# Fitting an antibody to a glutaredoxin-like protein

How can an antibody grip a surface that mixes exposed backbone, charged side chains and scattered hydrophobic patches? Polar groups need well-placed partners to repay the loss of water, while nonpolar groups need a matching shape. This is the problem posed by a site on a glutaredoxin-like protein from Pleosporomycetidae. All structures and binding outcomes here come from computation, not measurement.

Target sequence: MFRASSRLLQSRITFFTRSPCSLCDTAKTAVQNVRKERNFDYEEINVMGPGQEKWRDVYEFDTPVIHVDKASETSTSSAKLMHRFNETQVKKLLDEVEST

Starting antibody Fv: VH: QVQLQQSAAELARPGASVKMSCKASGYDFTDDYMHWVKQRPGQGLEWIGYILPSSGQTEYNQNFKDKTTLTADKSSSTAYMQLNSLTSEDSAVYYCARRNPGRRFSYWGQGTLVTVSA VL: DIVLTQSPASLAVSLGQRATISCRASESADKRYGSQINWFQQTPGQPPKLLIYGTSNLESGVPARFSGSGSGTDFSLNIHPMEEDDTAMYFCQQIDYAHATFGGGTKLEIK

Predicted complex (target, then binder):
């Protein structure tokens, strides 16, 4: 019997941004600082970029947004922080997602 | 389809606390913000704050920061607002409202009337 | 926080005529990512109903006789032609991210 390893459940942060966006720059610094001490997969999406119409439709006016997931897929129902958030909030959300 | 069902009217004494609920159905509760709005009899609308149910993130109007606590229960798709240290100024109808994409408030609960009297 | 001042506070309009409600902001309401003025209708005992979002976009199911316009500090809601069902309170709202501010309201009735 083949089983997926626990590595397939590694936490993932998807960072939704746009340019220019000073709040996004601040939030990115917070996420990158957490990344120095926590392991998670990381993807950055510019919601105004080509092929990102799905994310632009929901987040165009709300960036920065992060999703925290235990899987490779992400959706609008994912655990998220929006607008203004700091390292403590990111770590707390990672802890909550990883414990479920 | 989308429905926000709020809890029944509350009658309370000054100094007490009340906790009201807003049960969401017809959409994924964790998709969007849940906002709360106050309306005193014959008065305008006053924004209280929001909760983001997916994480528990909150933000409050400065005028309500010490008055209110917003929480959410994902398993029951229910948002809660607690009002503390009630005075007659807190007598009002309180609405929950879903902020859907596009900065829209398309869906509102029916309101919960709070009456504070001796 | 931005202050929204609606005028007039009360307005009576004859059937078939044009009603215009003004919403003036204490500073530009064109915040992050463009215009952020919504308009609501409220009848007694009911929650607010969204009419217009993003200054000029008509909400689904709202009659085309409602329209919104404006920029900077000056915004308006127009109703033409005025119908009996339009007797209500009307509120403007500014949204900056998730912060919201409401105007004081305008009572509209049939003359």
């Amino acid at each position: 019997m083949f089983r997926a390893s626990s590595r397939l459940l590694q936490s993932r942060i998807t960072f939704f941004t746009r340019s220019p966006c000073s709040l996004c720059d601040t939030a990115k610094t917070a996420v990158q600082n957490v990344r120095k001490e926590r392991n998670f997969d990381y993807e950055e999406i510019n919601v105004m970029g080509p092929g990102q119409e799905k994310w632009r439709d929901v987040y165009e006016f709300d960036t920065p947004v992060i999703h925290v997931d235990k899987a490779s897929e992400t959706s609008t129902s994912s655990a998220k922080l929006m607008h203004r958030f700091n390292e403590t909030q990111v770590k707390k959300l990672l802890d909550e997602v990883e414990s479920t | 389809q989308v429905q926000l069902q709020q809890s029944a009217a509350e009658l309370a004494r000054p100094g007490a606390s009340v906790k009201m609920s807003c049960k969401a159905s017809g959409y994924d509760f964790t998709d969007d913000y849940m906002h709360w709005v106050k309306q005193r009899p014959g008065q305008g609308l006053e924004w209280i704050g929001y909760i983001l149910p997916s994480s528990g993130q909150t933000e409050y109007n400065q005028n309500f920061k010490d008055k209110t606590t917003l929480t959410a229960d994902k398993s029951s798709s229910t948002a809660y607002m607690q009002l503390n240290s009630l005075t007659s100024e807190d007598s009002a109808v309180y609405y929950c409202a879903r902020r859907n994409p596009g900065r829209r408030f398309s869906y509102w609960g029916q309101g919960t009337l709070v009456t504070v009297s001796a | 926080d931005i202050v929204l001042t609606q005028s007039p506070a009360s307005l009576a309009v004859s059937l078939g005529q044009r009603a215009t409600i003004s919403c003036r902001a204490s500073e530009s309401a064109d915040k992050r990512y463009g215009s952020q003025i919504n308009w609501f209708q409220q009848t007694p005992g009911q929650p607010p109903k969204l009419l217009i979002y993003g200054t000029s976009n008509l909400e689904s199911g709202v009659p085309a006789r409602f329209s919104g316009s404006g920029s900077g500090t000056d915004f308006s809601l127009n109703i033409h032609p005025m119908e009996e069902d339009d007797t209500a309170m009307y509120f403007c709202q500014q949204i900056d991210y998730a912060h919201a501010t409401f105007g004081g309201g305008t009572k509209l009735e049939i003359k």

Binder residues are marked VH or VL, and unmarked residues belong to the target. Numbering runs sequentially along each chain. Each variant is made from, and compared with, the best design so far, called the template.

## 1. VH Asp31Tyr

Problem: In CDR-H1, VH Asp31 packs against Thr76 and hydrogen-bonds to it and to the Ser77 backbone. Is VH Asp31Tyr predicted to enhance affinity, reduce it or be neutral?

Solution: It reduces predicted affinity, so the template stays. Tyrosine still packs on Thr76, but the hydrogen bonds disappear, and VH Thr30 loses hold of Ser77. The ring probably cannot reproduce the short carboxylate's polar fit.

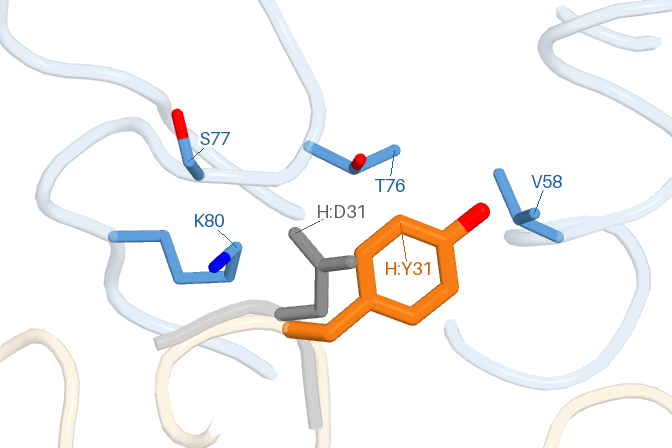
VH Asp31Tyr near Thr76, Ser77 and Lys80, with the old side chain gray, the new one orange and target residues blue. The close-ups each come from a single predicted structure, whose polar contacts are dashed; the text follows the consensus of the predictions, so the two can differ.

## 2. VL Arg32Tyr

Problem: VL Arg32, in CDR-L1, lies close to the likewise positive Arg84. What is the computed verdict on VL Arg32Tyr?

Solution: Indifferent, and the change is not kept. Tyrosine finds no steady contact, though VL Ala98 now packs on His83. The like-charge pairing apparently costs little, perhaps because water screens it.

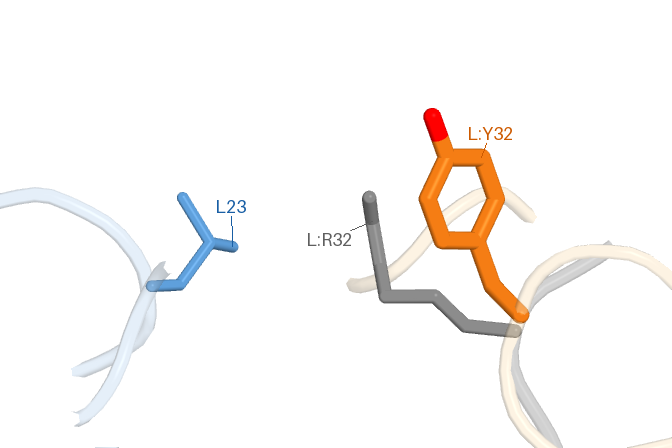
VL Arg32Tyr, shown with Leu23.

## 3. VH Ser55Leu

Problem: VH Ser55, in CDR-H2, hydrogen-bonds to the Lys80 backbone and packs on Leu93. If only predicted improvements are worth making, does VH Ser55Leu qualify?

Solution: No; predicted binding falls sharply, and the template stands. The variant cannot be placed reliably on the target, so its contacts are unknown. Leucine lacks a hydroxyl and may be too bulky to sit against the target's strand.

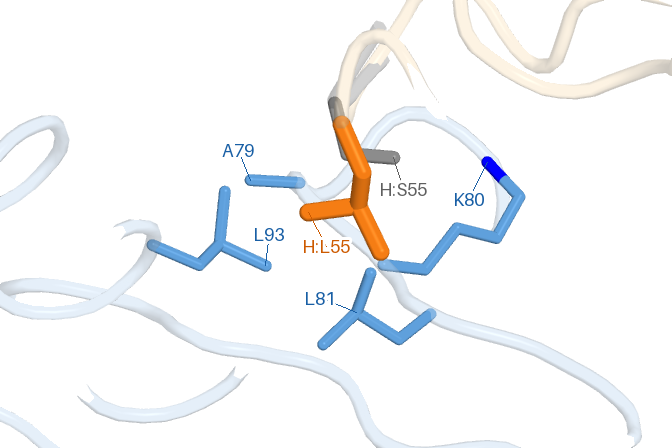
VH Ser55Leu overlaid on the template's pose, near Lys80, Leu81 and Leu93.

## 4. VH Asp31Glu, Ser54Ala and Ser55Gly

Problem: VH Asp31 holds Thr76 and Ser77, and VH Ser55 meets Lys80 and Leu93. VH Ser54 packs on Ala79 and hydrogen-bonds to the backbone and side chain of Lys80. With VH Asp31Glu, Ser54Ala and Ser55Gly together, is the modelled complex more or less stable?

Solution: Much less stable in the model, so none is kept. Glutamate retains Thr76 but loses Ser77, alanine merely packs on Lys80, and glycine grazes Lys80 and Leu81. Neighboring packing loosens, despite new hydrogen bonds from VH Asp28 to Ser77 and VH Tyr33 to Asp62. Removing the hydroxyls that hold Lys80 is a plausible cause, but the changes cannot be judged separately.

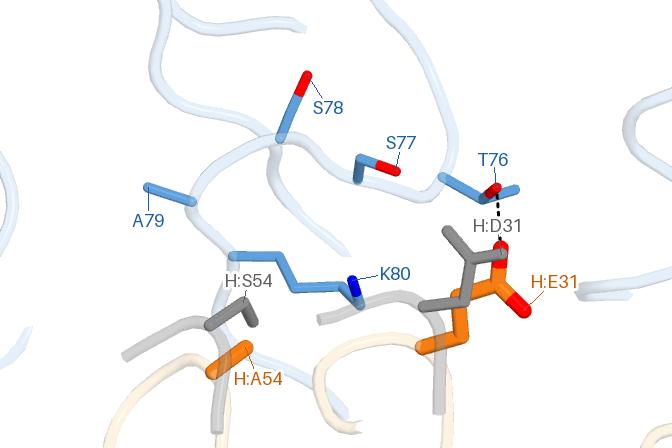
VH Asp31Glu and Ser54Ala beside the stretch from Thr76 to Lys80.

## 5. VL Lys31Leu

Problem: VL Lys31, in CDR-L1, has no steady target contact. Would one expect VL Lys31Leu to bind less well than the template?

Solution: No, comparable binding is expected, and lysine stays. Leucine makes no lasting contact either, so its hydrophobic surface presumably has nothing to bury against.

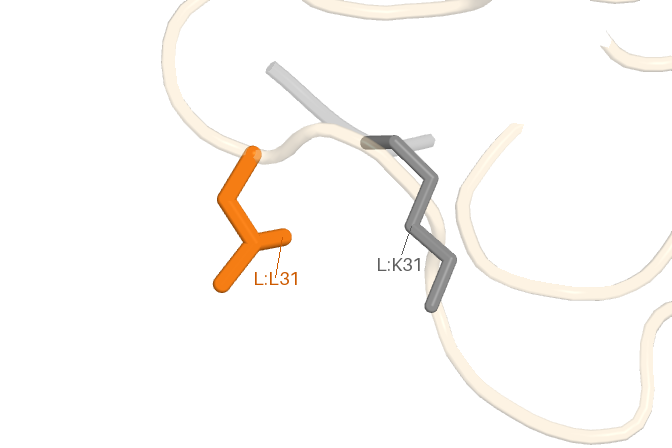
VL Lys31Leu, with no target residue close enough to draw.

## 6. VL His99Ile

Problem: VL His99 sits in CDR-L3 without consistently touching the target. How should VL His99Ile be classified for predicted affinity?

Solution: Neutral, leaving the template unchanged. Isoleucine also stays clear of the target, suggesting that this position contributes little directly.

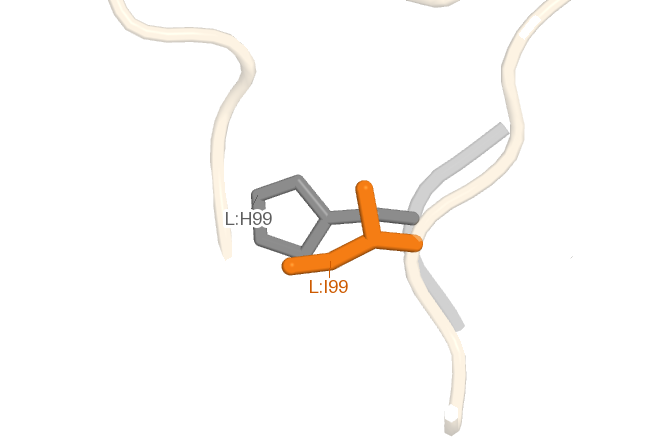
VL His99Ile, with no target residue within drawing range.

## 7. VH Tyr33His, VH Ser54Lys and VL Tyr33Leu

Problem: VH Tyr33, in CDR-H1, packs on Met82 and His83 and hydrogen-bonds to the latter. VH Ser54 holds Ala79 and Lys80. VL Tyr33, in CDR-L1, packs on Arg18 and Phe61 and hydrogen-bonds to Thr63. What is the computed verdict on combining VH Tyr33His, VH Ser54Lys and VL Tyr33Leu?

Solution: Strongly unfavorable, and the set is dropped. Histidine keeps His83 but loses Met82, and leucine keeps only Phe61. Lysine stays on Ala79 but trades Lys80 for a hydrogen bond to the Ser77 backbone. Losing Lys80 may matter again, although the blame cannot be assigned to one change.

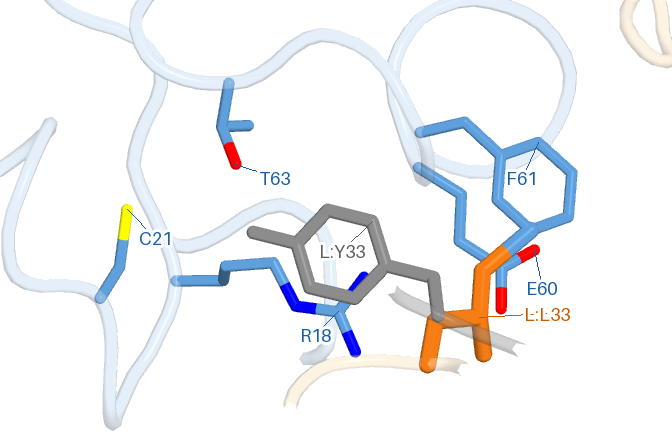
VL Tyr33Leu near Arg18, Phe61 and Thr63.

## 8. VH Thr30Leu, VH Ser54Asp and VL Ala98Ile

Problem: VH Thr30, in CDR-H1, packs on Ser77 and hydrogen-bonds to its backbone, while its own backbone bonds to Lys80. VH Ser54 also bonds to Lys80, and VL Ala98, in CDR-L3, brushes His83. Does combining VH Thr30Leu, VH Ser54Asp and VL Ala98Ile qualify as a predicted improvement?

Solution: It does not; predicted binding drops steeply, and the template remains. No dependable pose emerges, so contacts cannot explain the result. Aspartate may be unable to replace the serine hydroxyl, or a larger side chain may crowd the interface.

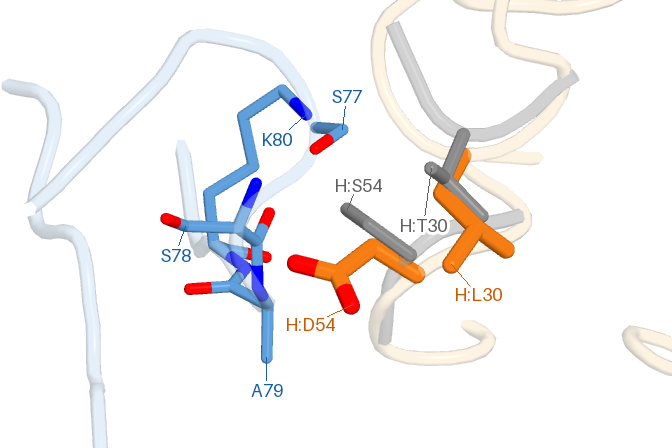
VH Ser54Asp and Thr30Leu overlaid on the template's pose, beside Ser77 to Lys80.

## 9. VH Thr30Leu, Gly102Lys and Arg103Pro

Problem: VH Thr30 contacts Ser77 and Lys80. In CDR-H3, VH Gly102 has no steady partner and VH Arg103 packs on Phe61. Would VH Thr30Leu, Gly102Lys and Arg103Pro make the modelled complex more or less stable?

Solution: More stable in the model, and this variant becomes the template. Leucine gives up the hydrogen bond to Ser77 but keeps the packing and the backbone bond to Lys80. Proline packs on Phe61, which lysine just touches. Replacing glycine and adding proline may stiffen the loop in a useful shape, but the contacts do not explain the gain, and no single change earns the credit.

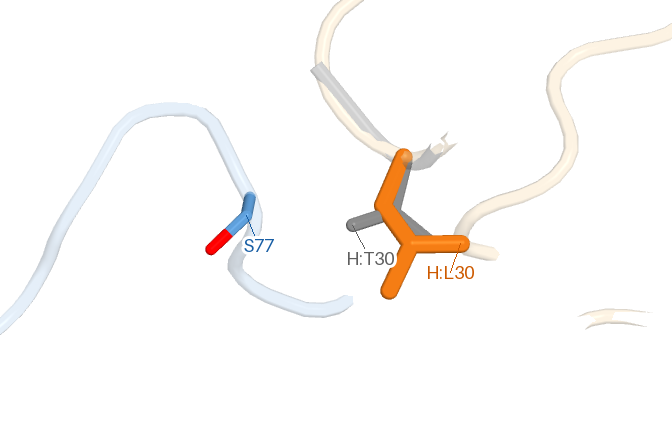
VH Thr30Leu next to Ser77.

## 10. VH Tyr33Glu

Problem: VH Tyr33 lies against Met82 and His83 and hydrogen-bonds to His83. Would one anticipate weaker binding from VH Tyr33Glu?

Solution: No; better binding is predicted, and the change joins the template. Glutamate keeps the hydrogen bond while surrendering the ring's packing. VL Ala98 settles onto His83, and VH Ser54 leaves Ala79. A carboxylate may be the better partner for histidine, especially if the imidazole carries some positive charge.

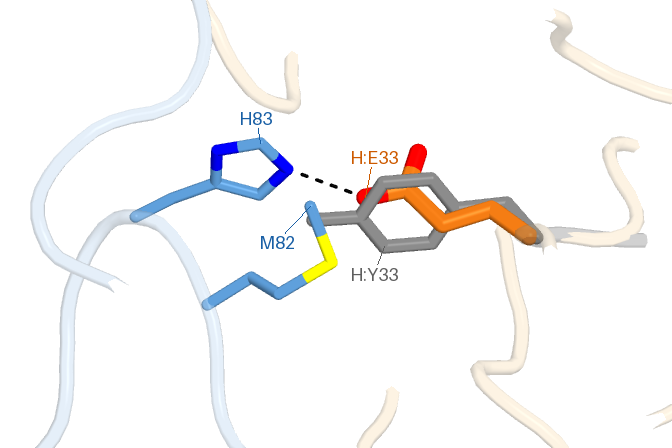
VH Tyr33Glu with Met82 and His83.

## 11. VL Arg32Tyr

Problem: In the current template, VL Arg32 packs on Pro20. Is VL Arg32Tyr now predicted to be affinity-enhancing, affinity-reducing or neutral?

Solution: Neutral again, so arginine stays. Tyrosine spreads across Pro20, Cys21 and Ser22, but this wider contact may be too superficial to add anything.

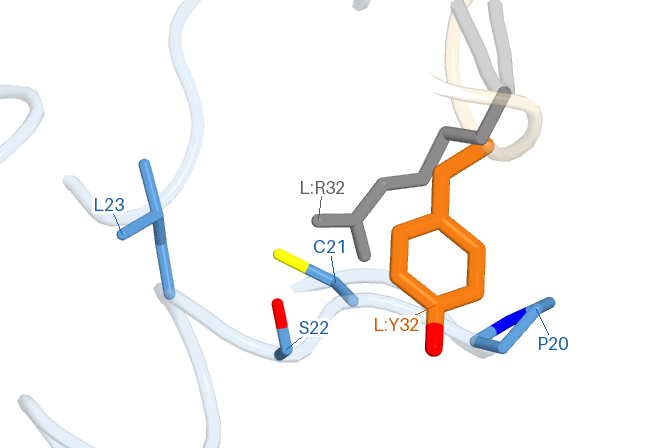
VL Arg32Tyr beside Pro20, Cys21 and Ser22.

## 12. VL Gln36Met

Problem: VL Gln36, in CDR-L1, only skims Phe61. What is the computed binding verdict on VL Gln36Met?

Solution: No real change, and it is not adopted. Methionine does pack on Phe61, a chemically suitable partner. Other binder residues already cover that ring, perhaps leaving little to gain.

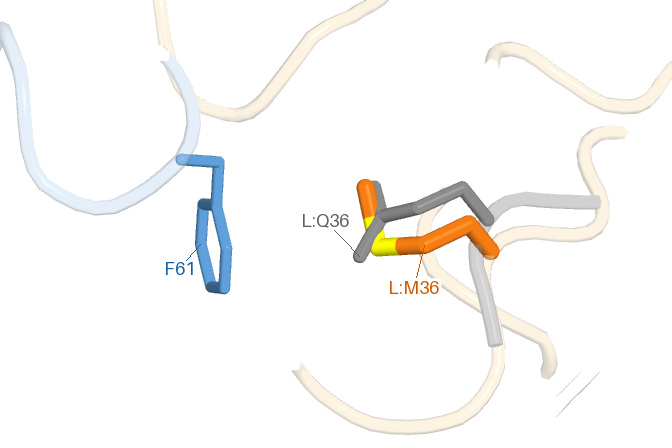
VL Gln36Met near Phe61.

## 13. VL Lys31Leu

Problem: VL Lys31 still lacks a steady partner. Does VL Lys31Leu qualify as a predicted improvement in this template?

Solution: No; predicted binding is flat, and the template holds. Leucine again engages nothing, consistent with a position outside the interface.

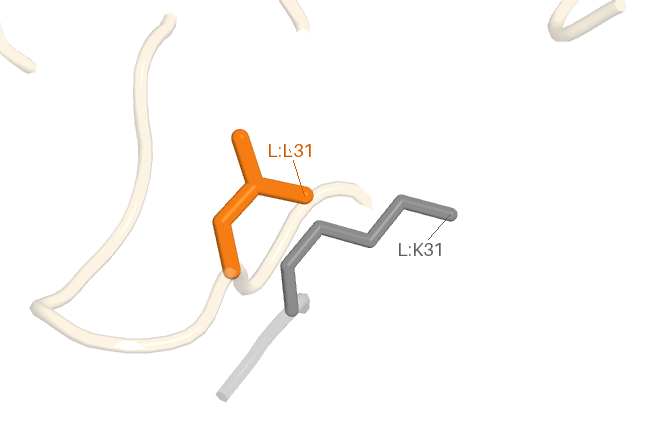
VL Lys31Leu, with no target residue near enough to show.

## 14. VH Ser54Glu

Problem: VH Ser54 hydrogen-bonds to the backbone and side chain of Lys80. With VH Ser54Glu, is the modelled complex more or less stable?

Solution: Far less stable in the model, so serine stays. Glutamate rests on Ser78 and Ala79 instead of pairing with Lys80. VH Leu30 loses its backbone bond to Lys80, and VH Ser55 leaves Leu93. New contacts elsewhere, including a salt bridge from VH Glu59 to Arg84, do not compensate. This lone change suggests that a small hydroxyl matters more here than opposite charge, which fits the combinations containing alanine, lysine or aspartate.

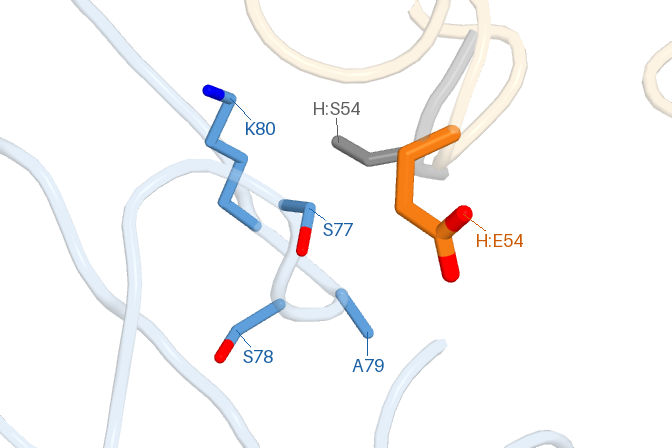
VH Ser54Glu alongside Ser78, Ala79 and Lys80.

## 15. VH Leu52Asn

Problem: VH Leu52, in CDR-H2, packs on Lys80 and Met82. Would one expect VH Leu52Asn to bind less well than the template?

Solution: No, similar binding is expected, and leucine is retained. Asparagine only lightly touches those residues. VH Ser54 regains Ala79, while VH Asp31 loses a backbone bond to Lys80. The leucine's packing appears dispensable.

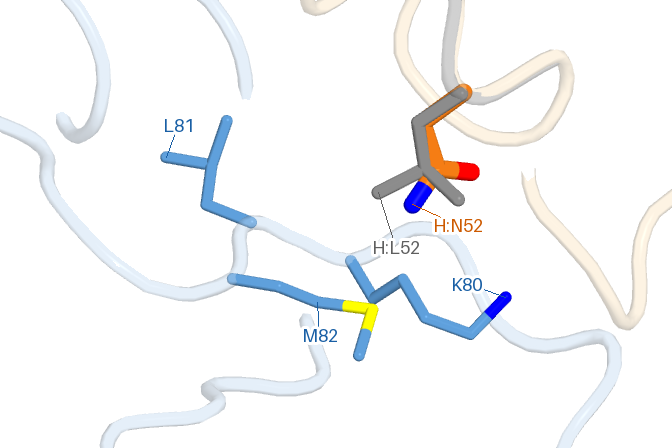
VH Leu52Asn near Lys80, Leu81 and Met82.

## What this target wants

The best design is variant 10, carrying VH Thr30Leu, Tyr33Glu, Gly102Lys and Arg103Pro. Its interface is modelled with confidence, and it is predicted to bind better than the starting antibody.

Final sequence: VH: QVQLQQSAAELARPGASVKMSCKASGYDFLDDEMHWVKQRPGQGLEWIGYILPSSGQTEYNQNFKDKTTLTADKSSSTAYMQLNSLTSEDSAVYYCARRNPKPRFSYWGQGTLVTVSA VL: DIVLTQSPASLAVSLGQRATISCRASESADKRYGSQINWFQQTPGQPPKLLIYGTSNLESGVPARFSGSGSGTDFSLNIHPMEEDDTAMYFCQQIDYAHATFGGGTKLEIK

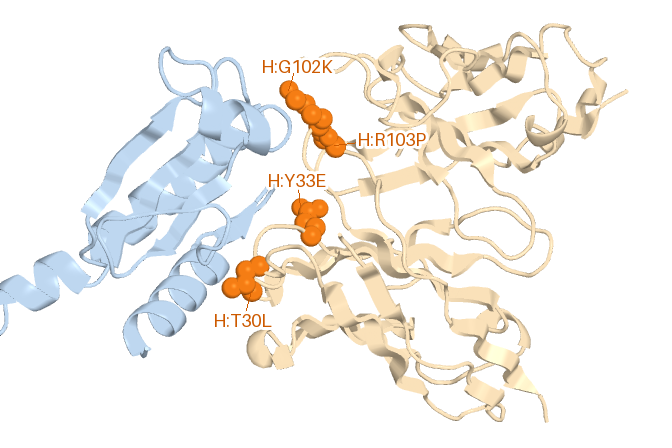
The final complex, with the target pale blue, the binder pale orange and side chains that differ from the start as orange spheres.

The predictions favor small hydroxyl side chains at VH Ser54 and Ser55 to hold Lys80, a short carboxylate at VH Asp31 for Thr76 and Ser77, and glutamate at VH position 33 for His83. They also favor VH Leu30, Lys102 and Pro103 as a set: in the final model these pack on Ser77, form a salt bridge with Glu60 and pack on Phe61, respectively.

Other modelled contacts are not tested in isolation. VH Gln57 bonds to the backbone of Met82 and Arg84, VH Arg99 pairs with Asp62, and VH Pro101 packs on Val58. VL Tyr33 covers Arg18 and Phe61, and VL Tyr97 covers Leu23 and His83.

The predictions argue against bulky replacements at VH positions 31 and 55 and against replacing VH Ser54, even with a charge that complements Lys80. They show no benefit from the more hydrophobic residues tried at VL positions 31, 32, 36 and 99. Above all, they favor preserving the close polar fit along the target's stretch from Thr76 to Lys80.